Designing a minibinder against an SMI1/KNR4 family protein

The target is an SMI1/KNR4 family protein from Polyangium.

Target sequence: MSIASVTKLLPKPARPEGASAKFGWAEVEGLFGHGLPSDYKAFIEEYGAGCLGGFVWILSPFAEELGAQLGRQSLARLEHLALLGSDSRFQMETSDPVVAPLLAKQAERRAALAAYPPRGQKWIAWAVLGDGGALYWLGVGAPDRWKVVYLGPPGEDGICPMPVELGGSTSAVLAALLSGKSQLPGAPEGFPGAPLGYVPVSKKKPPKWKAPAPVPVNKAMIQVVKLKKHRR

Starting binder sequence: LLSIIRLTHRRASRIGPPLDEAFELAEEAVERRDYDNAERVLRSARAYARRYPLHGNPSYFTYLLALVRAAKRA

Modelled complex:
């Protein structure tokens, strides 16, 4: 499948990351047990894993970084949906009148989301978003006929939205985002940006997360808390 | 609530460890019922994951923040 609709809009990076590897597509598809969309494969061969507009992070099975790997990130995303669907029954605090209603509402939505994928269908994350959402394939039949599905992050109430099918193939969805004909709800103002560019995944490790200073209970407790956390 | 944070931590570790300390600090704060500091830790971890979404999933922290905030109000 041609990716001309994307290559007309998006300059190719000089040094793509994870655009190819020693084991190629046959081995990758063997590990999945099925093929992948041909326009996605063509895109990865030219662009690799990288970022559109600081917000859409496209995954490659050939990326060296685990978080940029199609298979690894897709597996982590499936396990997250399972957590969203199953664990509320196990750990629900039903005696707390404020927390219990939220947990019940979350559990109802999780049960609905745990039905994804429908039996016999594939559910594969191929892009992750800066807000915690992702783009998935919903795999029915031949890979080139798979649908693209957007699943956004939970709201501040912790309730995940339902999935939304986006029209078209992988390359058609990318072209629509790049041209501004389609928008993702969490995208920053001005996405996809001008001029359009594709930033390969960095080979450098991200900085370590740094813990914020604790909010004190009182001034005497500040010294005790800081000493305990600092010495760990 | 503590059990939910621990389960979320196990799922998050699949893509590497860069936020393990954040989960551990949130667990410790919730264990002592220090929901203000649990919220501060989780909000900071979410900001990191929004900047580095290949290394953390902001959705984990938005979900946990909703629960911690509900526990604060109880």
């Amino acid at each position: 499948m041609s990716i001309a609709s994307v290559t007309k809009l998006l300059p190719k990076p000089a040094r793509p990351e994870g655009a190819s590897a020693k084991f190629g597509w046959a081995e990758v598809e063997g590990l999945f047990g099925h093929g992948l969309p041909s326009d996605y494969k063509a895109f990865i061969e030219e662009y690799g894993a990288g970022c559109l507009g600081g917000f859409v992070w496209i995954l490659s099975p050939f990326a060296e970084e685990l978080g940029a790997q199609l298979g690894r990130q897709s597996l982590a995303r499936l396990e997250h949906l399972a957590l969203l669907g199953s664990d509320s029954r196990f750990q629900m605090e039903t005696s707390d009148p404020v927390v219990a209603p939220l947990l019940a509402k979350q559990a109802e939505r999780r049960a609905a989301l745990a039905a994804y994928p429908p039996r016999g269908q594939k559910w594969i994350a191929w892009a992750v978003l800066g807000d915690g959402g992702a783009l998935y394939w919903l795999g029915v039949g031949a890979p080139d006929r798979w649908k693209v599905v957007y699943l956004g992050p939970p709201g501040e109430d912790g309730i995940c939205p339902m999935p939304v099918e986006l029209g078209g193939s992988t390359s058609a969805v990318l072209a629509a985002l790049l041209s501004g004909k389609s928008q993702l709800p969490g995208a920053p103002e001005g996405f996809p940006g001008a001029p359009l560019g594709y930033v390969p995944v960095s080979k450098k490790k991200p900085p370590k997360w740094k813990a914020p200073a604790p909010v004190p209970v009182n001034k005497a407790m500040i010294q005790v808390v800081k000493l305990k956390k600092h010495r760990r | 609530l503590l059990s939910i944070i621990r389960l979320t931590h196990r799922r998050a570790s699949r893509i590497g460890p860069p936020l393990d300390e954040a989960f551990e600090l949130a667990e410790e704060a919730v264990e002592r019922r220090d929901y203000d500091n649990a919220e501060r830790v989780l909000r900071s971890a979410r900001a990191y994951a929004r900047r580095y979404p290949l290394h953390g999933n902001p959705s984990y922290f938005t979900y946990l923040l909703a629960l911690v905030r509900a526990a604060k109000r109880a």

Every structure and binding outcome here is a computer prediction, not a measurement.

Q: In the binder's fourth helix, T62 rests on target P154 and A70 on target V99. What do T62S and A70I together do to complex formation?

A: They are predicted to leave it about the same. S62 keeps the proline contact, and the larger I70 reaches target L102 as well as V99. The extra nonpolar contact brings the pair no clear benefit, so the starting binder remains the working design.

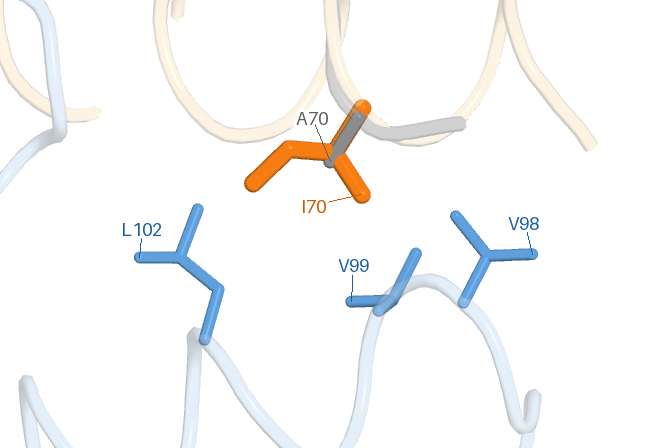
A70I beside target V98, V99 and L102, with the old side chain gray, the new one orange and target residues blue. These views use one predicted model apiece and draw its polar contacts as dashes; only those that persist from model to model count as bonds in the text.

Q: Binder Y63, in the same helix, lies against target Q106. Imagine a version that differs only by Y63T. How would its affinity compare?

A: Predicted affinity is comparable, and the change is not kept. T63 only grazes target P154 and G158, while binder I15 picks up target G67. The tyrosine ring apparently contributes little.

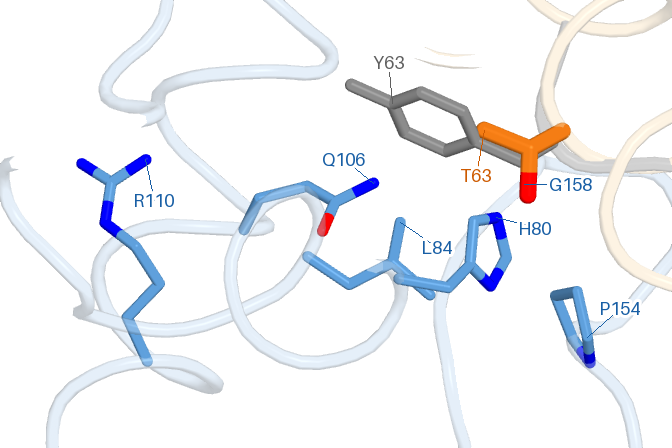
Y63T among target H80, Q106, R110, P154 and G158.

Q: Y48, in the binder's third helix, hydrogen bonds to the backbone of target P207 and leans on target W209. Does the Y48F variant lose affinity?

A: No, modelled affinity is preserved. Phenylalanine lacks the hydroxyl for that bond but touches both P207 and W209, suggesting that the ring is enough. The working design keeps Y48.

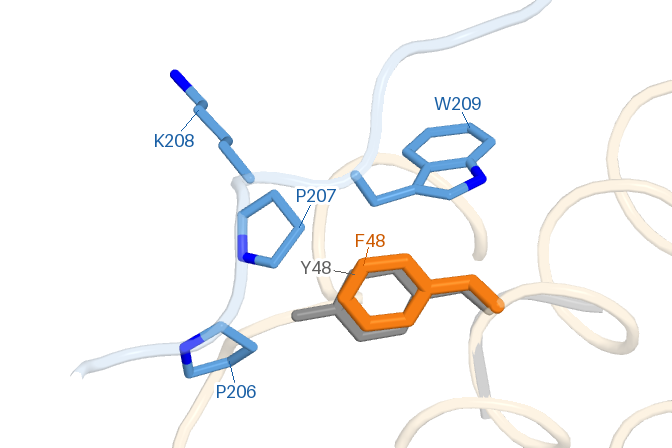
Y48F alongside target P206, P207, K208 and W209.

Q: Binder R46, also in the third helix, forms a salt bridge with target E156. How does R46M affect complex formation?

A: No real effect is predicted, and R46 stays. Methionine finds no steady partner, and the bridge from binder R69 to E156 disappears too. Neither bridge seems essential, perhaps because water competes well for such charges.

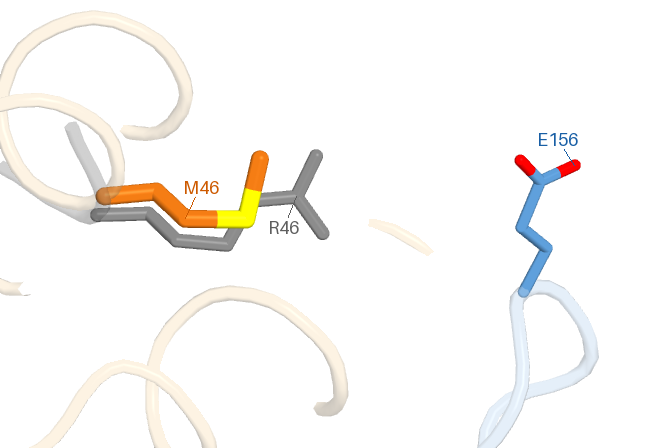
R46M near target E156.

Q: Binder R50, in the third helix, brushes target G130 and E156, while P58, in the fourth, sits on target D131 and G132. How would affinity compare with R50Y and P58L?

A: It is computed to be roughly unchanged, so neither is adopted. Y50 skims G130, and L58 keeps the proline's partners. Contacts gained elsewhere, such as binder I15 with target A76, may offset those lost, such as binder P53 with target G130.

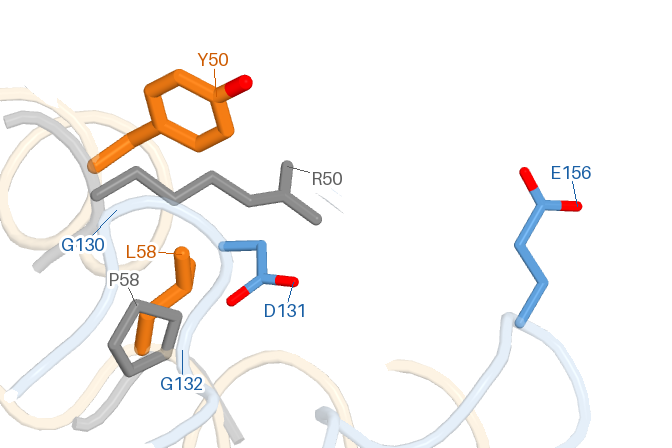
P58L and R50Y with target G130, D131, G132 and E156.

Q: In the binder's fourth helix, Y60 touches target H80 and R69 pairs with target E156. Does a variant with Y60H and R69W lose affinity?

A: No, predicted affinity holds, and the working design stays as it is. H60 still meets H80, and W69 lies against E156 without a salt bridge. A smaller ring seems adequate at position 60, and the charge at 69 again looks dispensable.

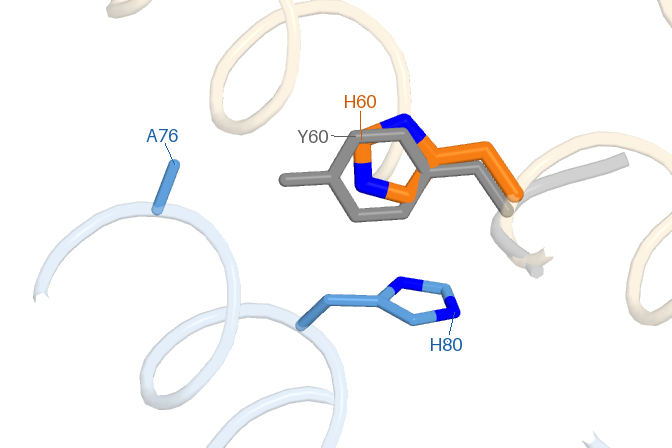
Y60H beside target A76 and H80.

Q: Return to binder Y63, which lies against target Q106. What would you expect Y63E to do to complex formation?

A: Complex formation is predicted to be favoured, and Y63E enters the working design. E63 forms a salt bridge with target R110, hydrogen bonds to target H80 and touches target P154 and G158. A few contacts shift elsewhere, with binder R14 now reaching target L75. Since threonine here made no difference, the gain probably comes from giving R110 and H80 a carboxylate partner, rather than from removing the ring.

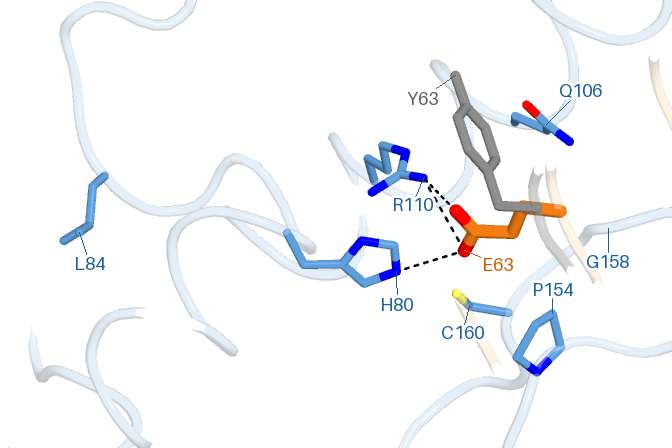
Y63E among target H80, Q106, R110, P154 and G158.

Q: Binder A71, late in the fourth helix, makes only glancing contact with target V98 and V99. Picture the working design with A71E. How does its affinity compare?

A: Predicted affinity is far lower, and the change is dropped. The variant cannot be placed reliably on the target, so its contacts are unknown. A longer, charged side chain plausibly fits poorly beside two valines and the nearby acidic target D96.

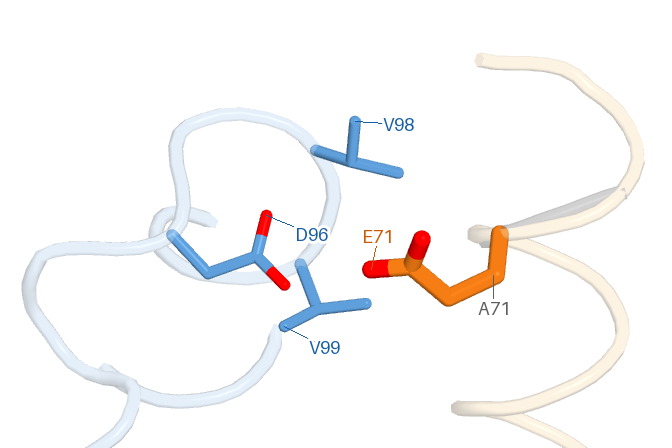
A71E laid onto the earlier design's pose, near target D96, V98 and V99.

Q: Binder S59, early in the fourth helix, hydrogen bonds to the backbone of target G132 and touches target P154. Does S59R cost affinity?

A: Yes, a large loss is predicted, with no dependable binding arrangement. Serine can bond to a backbone at close quarters, where arginine probably has too little room. S59 stays.

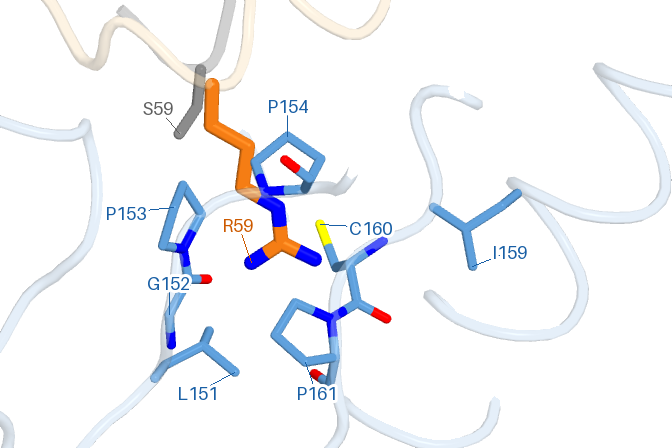
S59R overlaid on the earlier design's pose, with target P153, P154, I159 and C160.

Q: I15, in the binder's first helix, contacts target G67 and Q73. What does I15V mean for complex formation?

A: It is expected to make little difference. Valine retains both partners and adds target R72, so either branched nonpolar residue seems to serve. The working design keeps isoleucine.

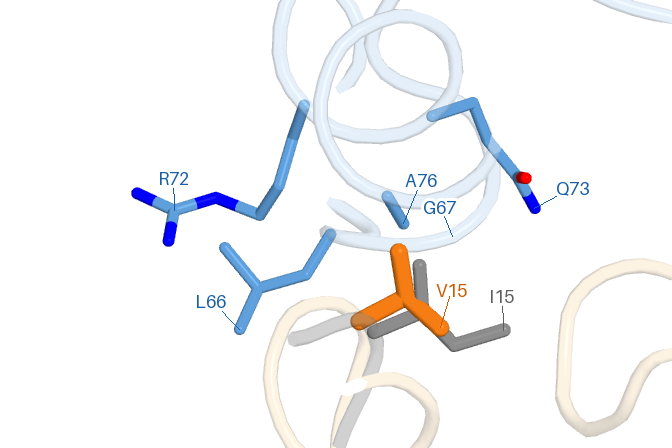
I15V beside target G67, R72 and Q73.

Q: Binder R46 still forms its salt bridge with target E156. How would a version carrying R46E compare in affinity?

A: Its computed affinity is much lower, no convincing complex emerges, and R46 is retained. Methionine showed that the bridge can go, so the likelier problem is repulsion between the new glutamate and E156. A position can contribute little and still restrict which charge belongs there.

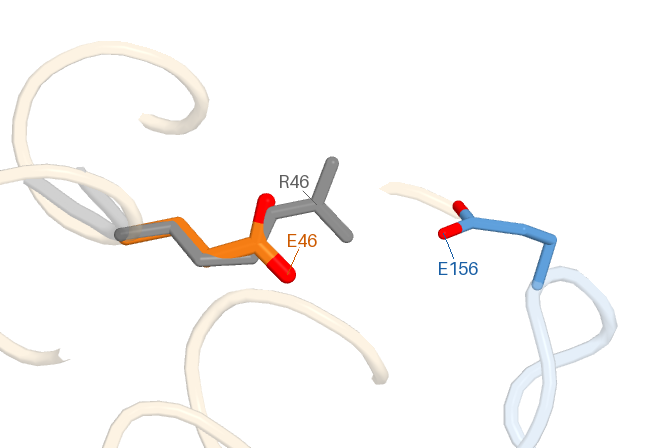
R46E laid onto the earlier design's pose, near target E156.

Q: R10, in the binder's first helix, sits close to another positive charge, target R89. Does the R10E variant lose affinity?

A: No, predicted affinity is about the same, and the change is not carried forward. E10 makes a salt bridge with R89, but binder R11 now lies near that same arginine. The new repulsion may cancel the attraction, or charge pairing here may simply matter little.

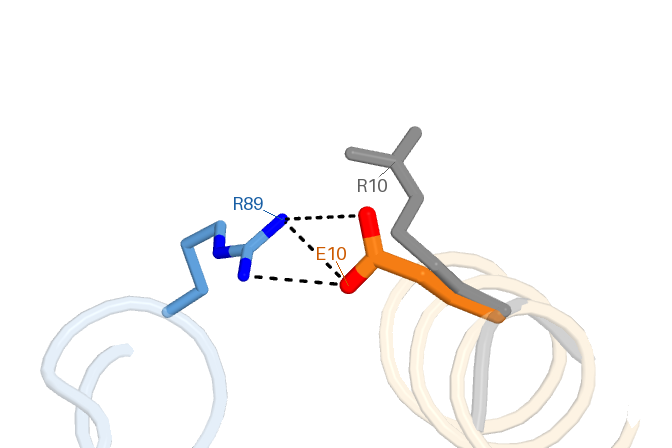
R10E next to target R89.

Q: Binder L2, in the first helix, grazes target E93, and E21, in the second, rests against target W209. How does complex formation respond to L2E with E21Y?

A: It is predicted to be strongly disfavoured, with no trustworthy placement of the binder, so both are discarded. E2 might repel E93, or Y21 might crowd the tryptophan. This round cannot separate the two.

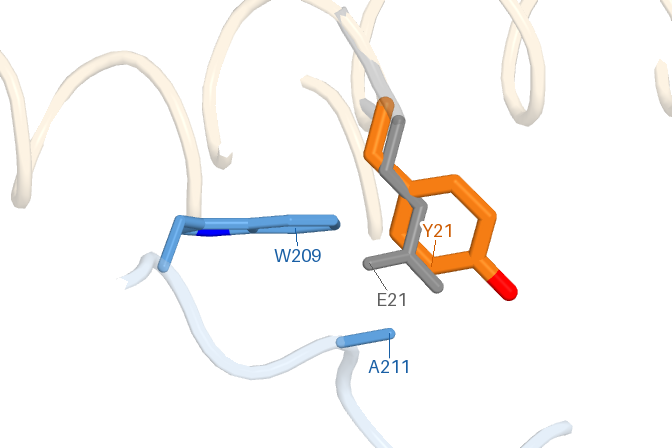
E21Y overlaid on the earlier design's pose, with target W209 and A211.

Q: Binder N37, in the third helix, touches target P214 and V215 and hydrogen bonds to the latter's backbone. L54, in a binder loop, nestles among target W57, G67, A68 and V201. How would affinity compare with N37I and L54S?

A: Modelled affinity falls sharply, the binding arrangement becomes uncertain, and neither is kept. Isoleucine cannot make a side-chain hydrogen bond, and serine would leave a nonpolar patch poorly covered. Either or both could be responsible.

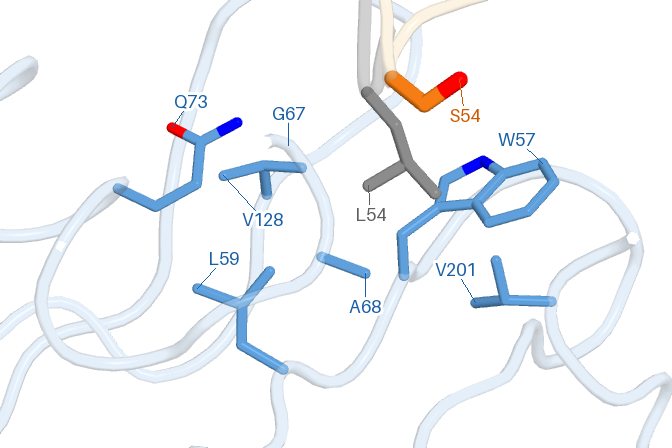
L54S laid onto the earlier design's pose, among target W57, G67, A68 and V201.

Q: Binder S44, in the third helix, hydrogen bonds to target W209 and lies against it and target P212. Does S44K give up affinity?

A: No, affinity is predicted to be preserved. Lysine keeps touching both residues and trades the W209 bond for one to the backbone of target K210. Around W209, binder E21 gains a hydrogen bond and A45 a contact, while L25 loses touch. This target loop appears able to accommodate the exchange, but the working design keeps S44.

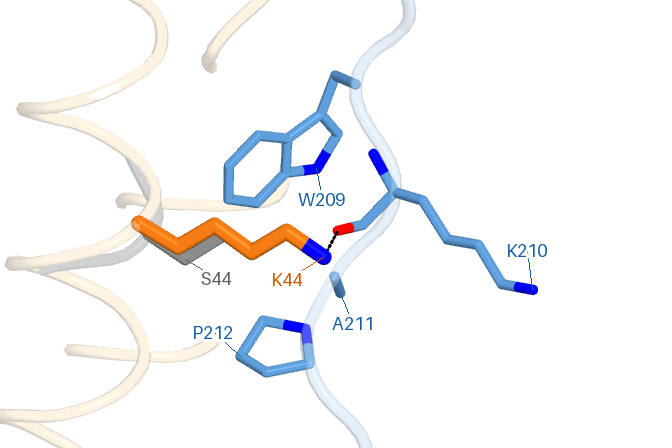
S44K alongside target W209, K210, A211 and P212.

Q: Binder R11, in the first helix, touches target E79 and hydrogen bonds to its backbone, while binder Y60 meets target H80. What do R11I and Y60H together do to complex formation?

A: They are predicted to favour it, and both join Y63E in the working design. I11 lies against target A76, E79, H80 and L83, and H60 stays on H80. Among other added contacts, binder L7 reaches L83. Better nonpolar packing along this target helix is a plausible reason, especially as Y60H brought no gain alongside R69W. Neither change is tested alone, however, so the credit belongs to the pair.

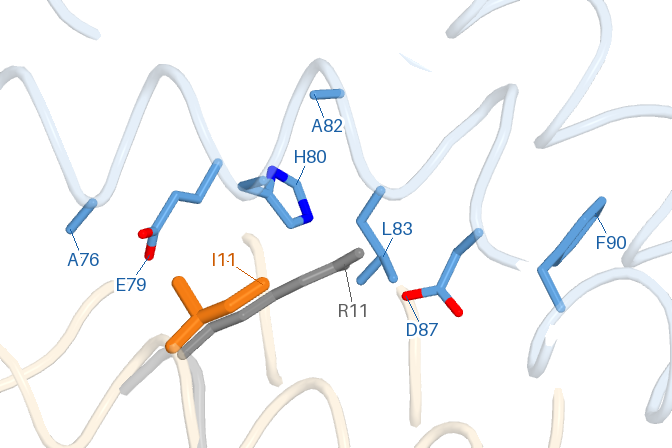
R11I beside target A76, E79, H80 and L83.

Q: Binder A66, in the fourth helix, sits against target D157. Imagine adding only A66E. How would affinity compare?

A: Predicted affinity is far lower, so A66 stays. E66 is modelled in a salt bridge with target R72, and binder E63 loses contact with target G158. These contacts do not explain so large a drop. Possibly the glutamate is too bulky or too negative to remain beside D157 and displaces the binder.

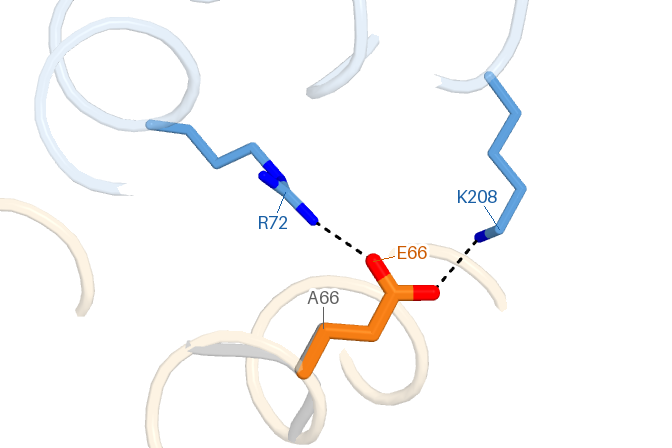
A66E with target R72 and K208, the old binder laid onto the new pose.

The best design overall carries R11I, Y60H and Y63E. It is predicted to bind better than the starting binder, and its interface is modelled with confidence.

Final binder sequence: LLSIIRLTHRIASRIGPPLDEAFELAEEAVERRDYDNAERVLRSARAYARRYPLHGNPSHFTELLALVRAAKRA

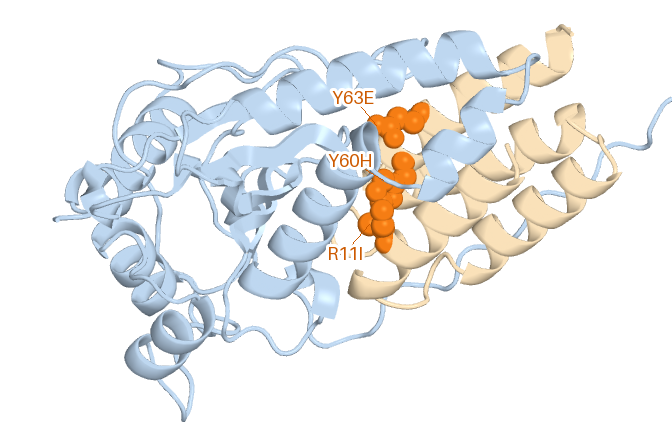
The whole final complex, with the target pale blue, the binder pale orange and the side chains that differ from the start as orange spheres.

For this target, the predictions favour a glutamate at binder position 63, facing target R110 and H80. They also favour nonpolar I11, along target A76 to L83, in combination with H60. The fourth helix does best keeping small residues where it has S59, A66 and A71.

The rest of the modelled interface draws on binder L54, in the nonpolar patch around target W57 and V201, and on binder L19, E21, A22, L25, V41, S44 and Y48, which surround target W209. Binder N37 and R40 hydrogen bond to the target backbone farther along that loop. There is some latitude, since binder position 15 accepts valine, 44 lysine and 48 phenylalanine.

The predictions argue against arginine at binder position 59 and glutamate at 46, 66 or 71, the last three all near acidic target residues. They also disfavour L2E with E21Y, and N37I with L54S. A new salt bridge alone is a poor guide: what they favour is a charge that suits all its neighbours, with room for the side chain that carries it.